# A helical minibinder against acylphosphatase

The starting design is an 82-residue minibinder that lays two helices against a helix and neighboring loops of an acylphosphatase from Alphaproteobacteria. All structures here are modeled, and every verdict on binding is a prediction drawn from them, not a measurement.

Target: MQAVRVRIFGQVQGVGYRQWVEVTARANGLTGWVRNRADGSVEAIFQGTVVQVQQIVADCRRGPISARVSHVESEEVSFDPALAASFVRLSTV

Starting design: SEADDAQERRMRRNFLDGARLLLEFLAEIAEEIEAAGGDDRRRREKERDFRRMVGILLTLIREIRRKLRAFRAAVRRRAALQ

Predicted complex (target, then binder):
Amino acid sequence: MQAVRVRIFGQVQGVGYRQWVEVTARANGLTGWVRNRADGSVEAIFQGTVVQVQQIVADCRRGPISARVSHVESEEVSFDPALAASFVRLSTV
Amino acid sequence: SEADDAQERRMRRNFLDGARLLLEFLAEIAEEIEAAGGDDRRRREKERDFRRMVGILLTLIREIRRKLRAFRAAVRRRAALQ
């Protein structure tokens, strides 16, 4: 099991990015969360198998068709069992 | 094998979970289109959101078909080595 935090930059808010992340994460059995940031970026935590996490991080570089991703930052973080029950959208910070 | 069968069932179940959520988004947007009534700008914005979500569904379907095909090929390759 692996946990990764990502920040996604570009034209990524108001284009269905969070919905796409939530749907894609659930469709691949990942847990964690996604949210908008006030600076215009999208932030997420993905938890799952190494293969599943690496795949969704790669998918984030493309995003949904309406998004224009310029840059994705990622870092490995500690797996949090409290986040293991579902994948959810959080409020903008 | 039983492990491979179980993994394929998990992949399908996870796909259906994501697809169900997306269908809920589509239903919600459809209701907002109806509620917009004669507000043409708002209605058009919601119709664009609807089309965007349909595009996500098509992408999701394409990706699950690709992943299942790859998984099944890997299972067959391992079975052929026995």

The binder's L21, L22 and F25 (helix 1) and L60 (helix 2) gather around target V23. Binder R52 and I56 reach the target's loops, while N14 and K67 meet target N28 at the end of its helix.

## Around the target helix

Step 1. What does T59Q do on binder helix 2?

Prediction: The variant is more likely to bind, by the model, and becomes the current lead. Neither threonine nor glutamine holds a consistent contact with the target here, so the contacts leave the gain unexplained.

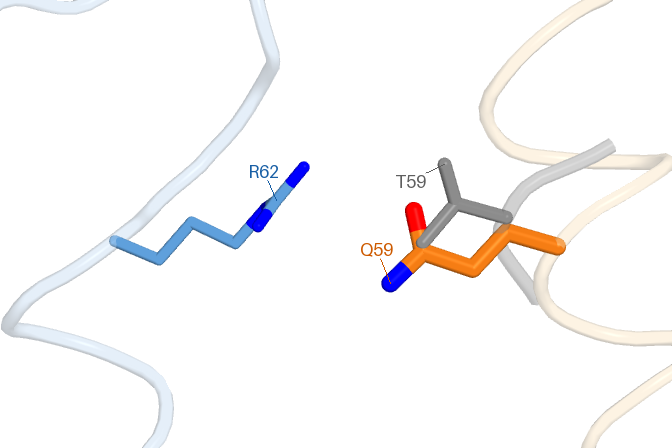
T59Q near target R62, with the old side chain gray, the new one orange and the target blue. Throughout, dashed lines are the polar contacts of just the one model drawn; the text counts only contacts that most of the models share.

Step 2. How does L60A, next along that helix, compare?

Prediction: A far weaker binder is expected, and leucine stays. Leucine rests against target V23, whereas alanine makes no lasting contact, probably leaving a gap in the hydrophobic interface.

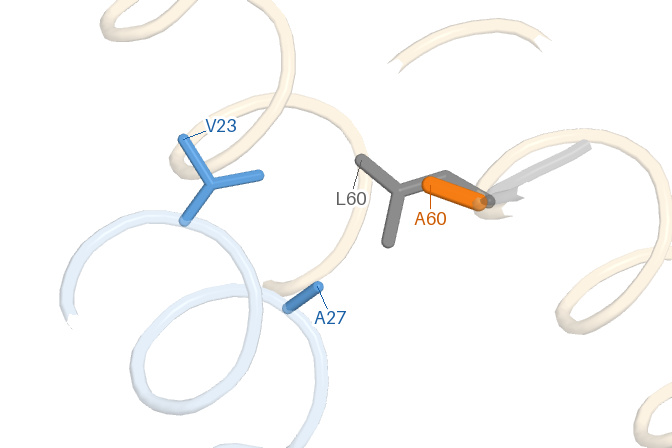
L60A with target V23 and A27.

Step 3. What follows from L22A on binder helix 1?

Prediction: This design is expected to be a stronger binder, and A22 carries forward. Both side chains touch target V23, which suggests that a methyl group suffices and leucine crowds the site.

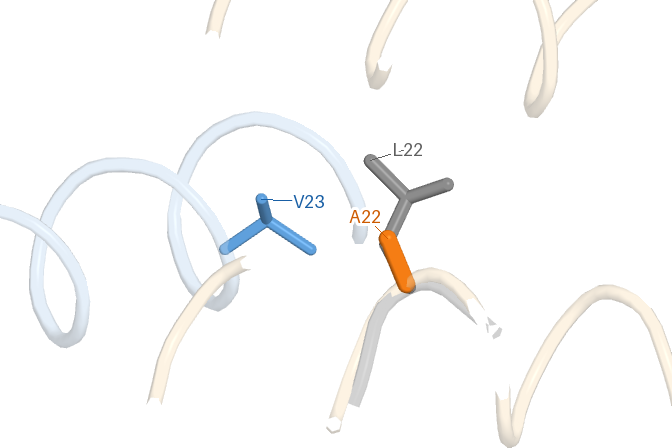
L22A beside target V23.

Step 4. How does F25M, a turn farther along, fare?

Prediction: Binding becomes more likely, by the model, so M25 joins the current lead. Methionine keeps the ring's contacts with target Q19 and V23 and adds target E22, perhaps because a flexible chain follows the surface better. Elsewhere, binder I56 reaches target G16, and binder R52 regains a hydrogen bond to the backbone of target V15 but stops packing against S66. Binder E63 also no longer sits near the like-charged target D59.

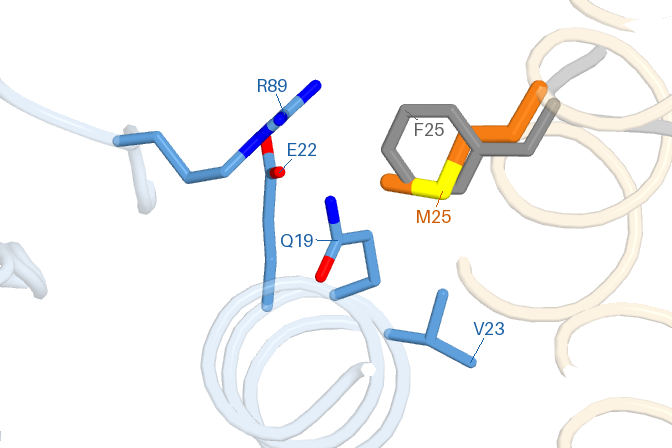
F25M with target Q19, E22, V23 and R89.

## The rim and the center

Step 5. Does K67R on binder helix 2 change anything?

Prediction: The variant is about as likely to bind, by the model, and lysine stays. Either side chain donates a hydrogen bond to target N28.

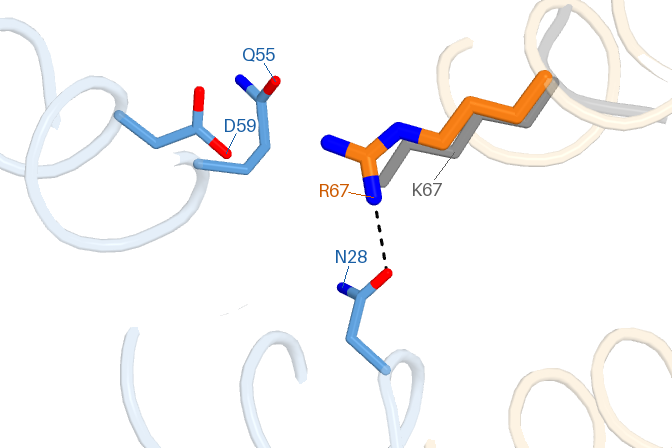
K67R with target N28, Q55 and D59.

Step 6. What happens with A22D on binder helix 1?

Prediction: The model makes binding far less likely, and A22 remains. Alanine lies against target V23, but the aspartate variant cannot be placed reliably on the target. Burying a charge beside valine is a plausible cause.

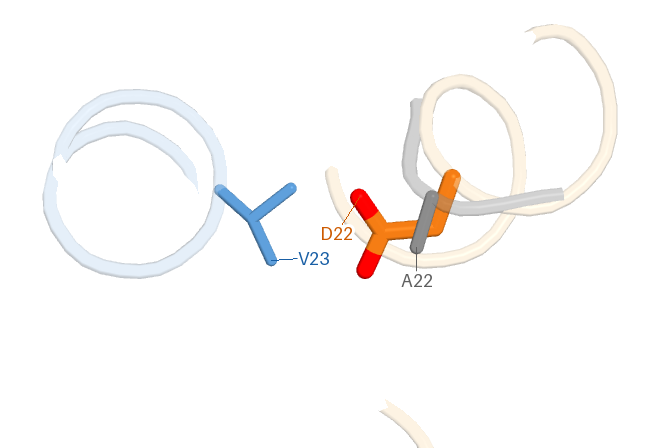
A22D, overlaid on the current lead's pose, beside target V23.

Step 7. And L60S on binder helix 2?

Prediction: It is expected to be a much weaker binder and is set aside. In the current lead, L60 touches target V23 and A27; with serine, no dependable arrangement emerges. A short polar group presumably covers this nonpolar patch poorly.

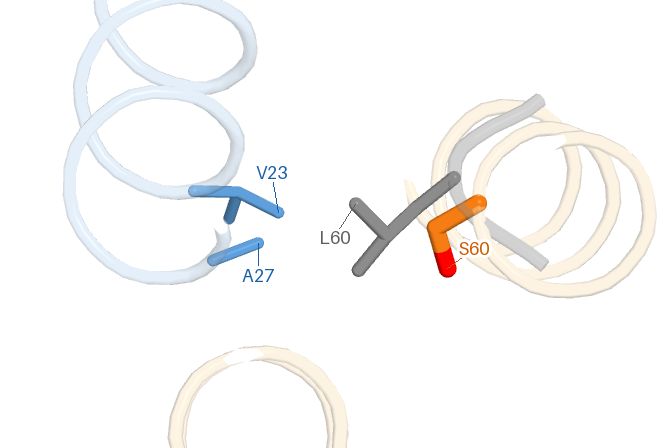
L60S, overlaid on the current lead's pose, with target V23 and A27.

## The loop before the target helix

Step 8. What is the effect of R52I on binder helix 2?

Prediction: A stronger binder is expected, and this becomes the current lead. Isoleucine gives up arginine's hydrogen bond to the backbone of target V15 but still packs against that residue. Binder R48 gains a hydrogen bond to the backbone of target G14, while binder L60 loses target A27. A compact hydrophobic side chain may suit the valine better, leaving R48 to satisfy the loop's backbone.

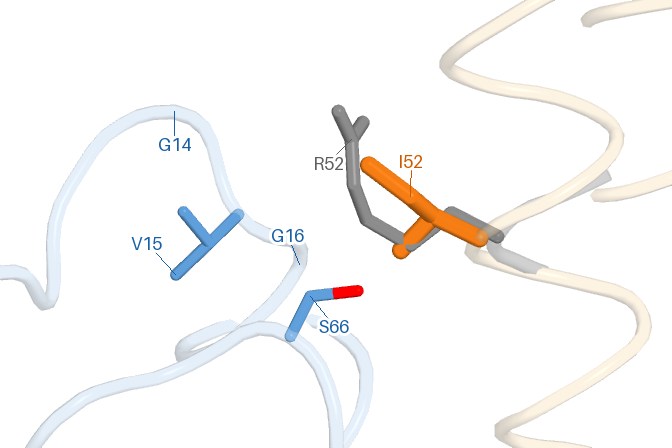
R52I with target G14, V15, G16 and S66.

## The face around target V23

Step 9. How does A22F on binder helix 1 turn out?

Prediction: By the model, it is far less likely to bind, so alanine is kept. A22 now only grazes target V23, whereas phenylalanine presses on target Q19 and V23. Helix 2 also gains contacts, including a salt bridge from binder K67 to target D59. However, binder N14, L21 and M25 lose target G29, V23 and E22, respectively, suggesting that the ring wedges helix 1 out of position.

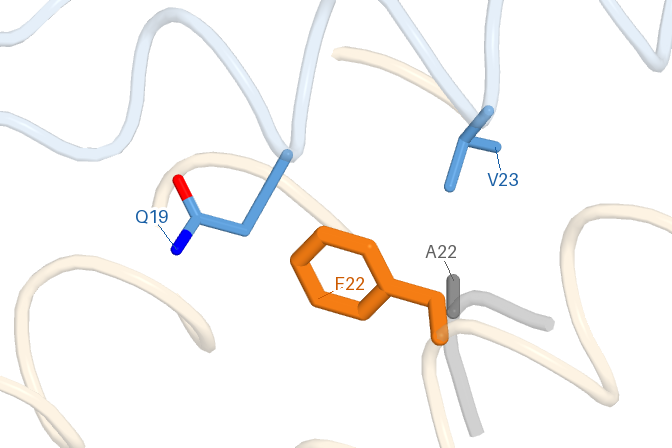
A22F with target Q19 and V23.

Step 10. What about L60W on binder helix 2?

Prediction: Expected binding is much weaker, and the replacement is dropped. Tryptophan meets target A27 instead of V23. New contacts form, including a hydrogen bond from binder N14 to target N28, but binder L21 loses target E22 and binder I52 loses target V15. Together with alanine and serine, this suggests that the site needs a medium-sized hydrophobic group.

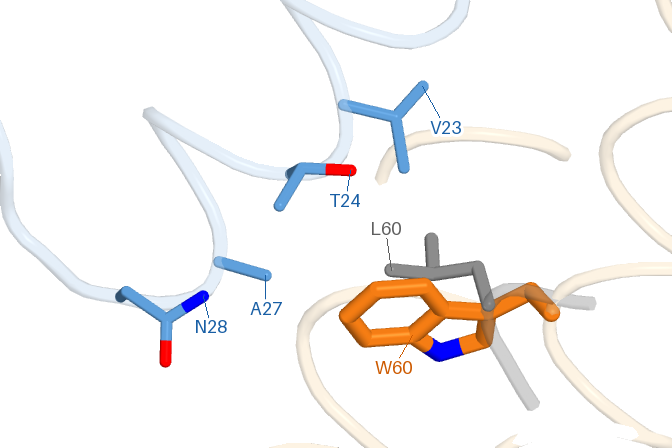
L60W with target V23, T24, A27 and N28.

Step 11. Where does G18D on binder helix 1 leave the design?

Prediction: It is far less likely to bind, by the model, and glycine stays. G18 lightly brushes target V23, R26 and A27, and the variant has no trustworthy placement. The helices probably approach too closely here to admit a charged side chain.

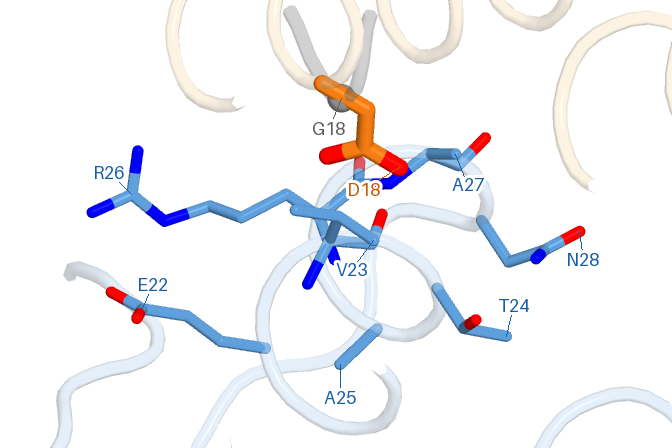
G18D, overlaid on the current lead's pose, with target residues E22 through N28.

Step 12. What does L26M on the same helix do?

Prediction: Expected binding strength is essentially unchanged, so the current lead stands. Neither residue consistently touches the target. Changes elsewhere may offset each other: binder Q59 and L60 gain target I65 and A27, while binder N14 and M25 lose target G29 and E22.

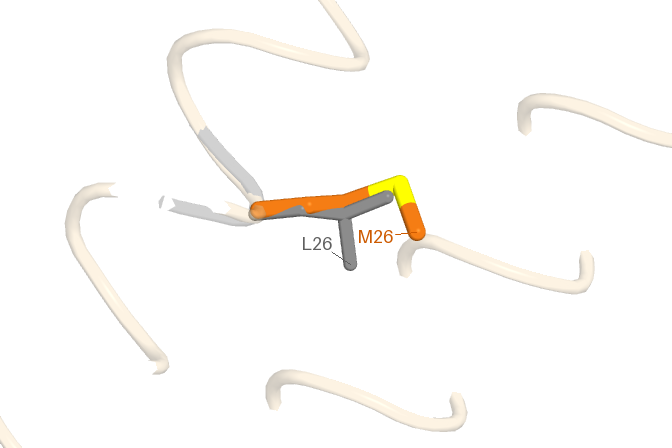
L26M, with no target residue near enough to draw.

## Along binder helix 2

Step 13. How does I56L compare with the current lead?

Prediction: The variant is expected to be a far weaker binder and is not kept. Isoleucine nestles against target G16, W20 and P64; leucine trades G16 for Q19. Binder M25 loses target E22, and binder Q59 loses the hydrogen bond it now makes to the backbone of target G63. Since the two side chains are isomers, shape seems to matter here.

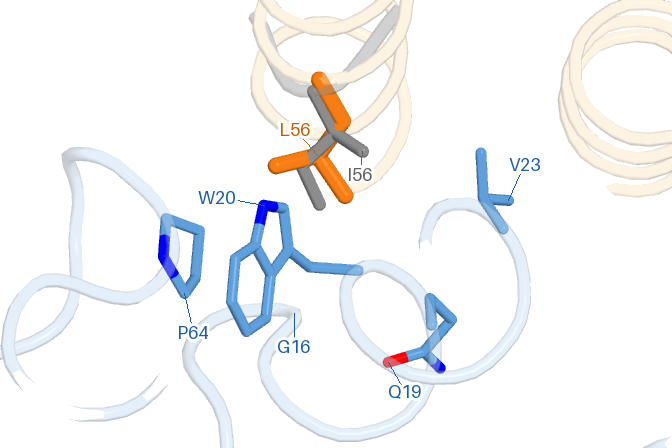
I56L with target G16, Q19, W20, V23 and P64.

Step 14. What does K67R do now that the binder carries I52?

Prediction: Binding is about equally likely, by the model, and K67 remains. Arginine preserves the hydrogen bond to target N28 and adds contact with target Q55. Binder E63 comes near the like-charged target D59, possibly canceling any benefit.

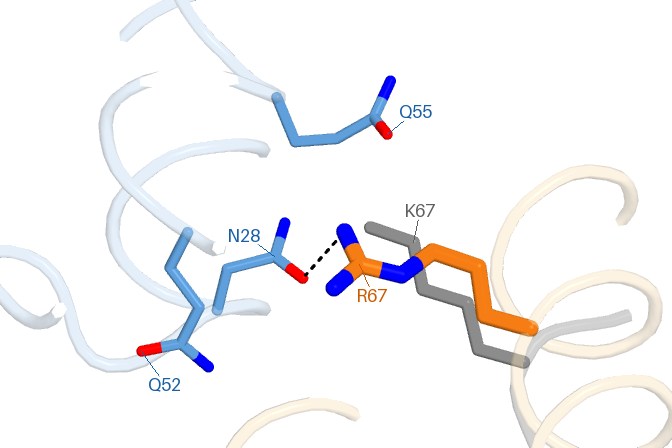
K67R with target N28, Q52 and Q55.

Step 15. What comes of I56A?

Prediction: The model finds binding much less likely, so isoleucine stays. Of isoleucine's target partners G16, W20 and P64, alanine only skims W20, and binder Q59 loses its bond to target G63. Added contacts with target V23 and A27 elsewhere apparently cannot make up for the vacated space.

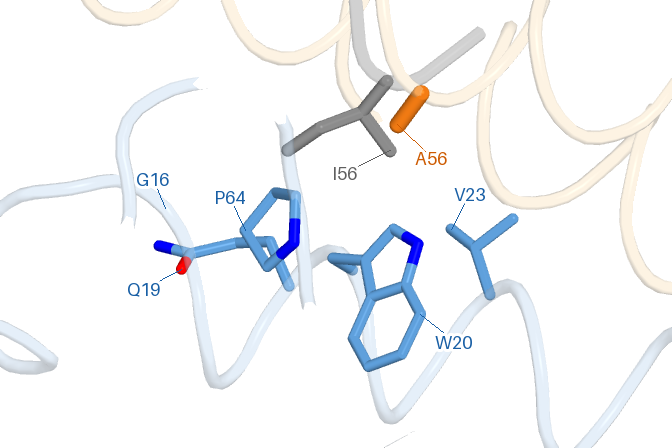
I56A with target G16, Q19, W20, V23 and P64.

Step 16. How does K67Q fare?

Prediction: A binder of similar strength is expected, and the current lead is retained. Glutamine hydrogen-bonds to target N28 as lysine does, so the positive charge appears dispensable.

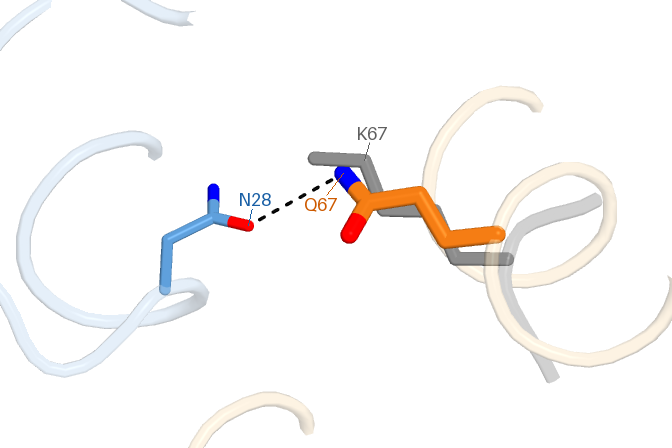
K67Q beside target N28.

## The whole interface

The best design combines T59Q, L22A, F25M and R52I. It has a confidently modeled interface and is expected to be a far stronger binder than the start.

Final design: SEADDAQERRMRRNFLDGARLALEMLAEIAEEIEAAGGDDRRRREKERDFRIMVGILLQLIREIRRKLRAFRAAVRRRAALQ

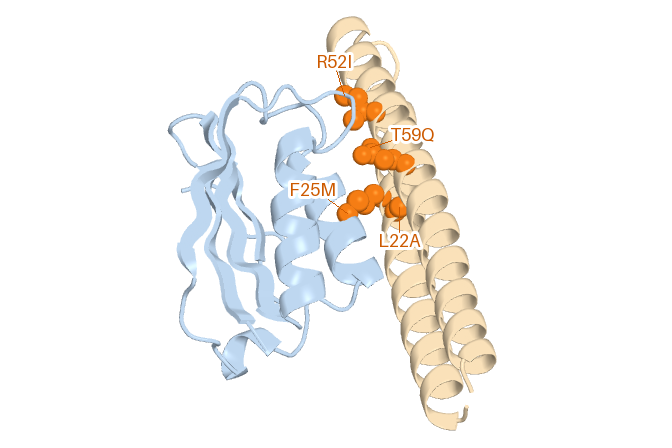
The final complex, with the target pale blue, the binder pale orange and side chains that differ from the start as orange spheres.

The predictions favor a closely fitted hydrophobic cover over target V23, made by binder L21, a flexible M25 and a medium-sized L60, with small residues at binder positions 18 and 22. Toward the loops, they favor isoleucine at binder position 52 against target V15, and at 56 against target G16, W20 and P64.

Polar contacts line the rim. Binder D17 forms a salt bridge with target R26, and binder R48 and Q59 bond to the backbone of target G14 and G63. At binder position 67, lysine, arginine and glutamine serve target N28 about equally well.

The predictions disfavor aspartate at binder position 18, bulk or negative charge at 22, small or oversized side chains at 60, and a shorter or differently branched one at 56.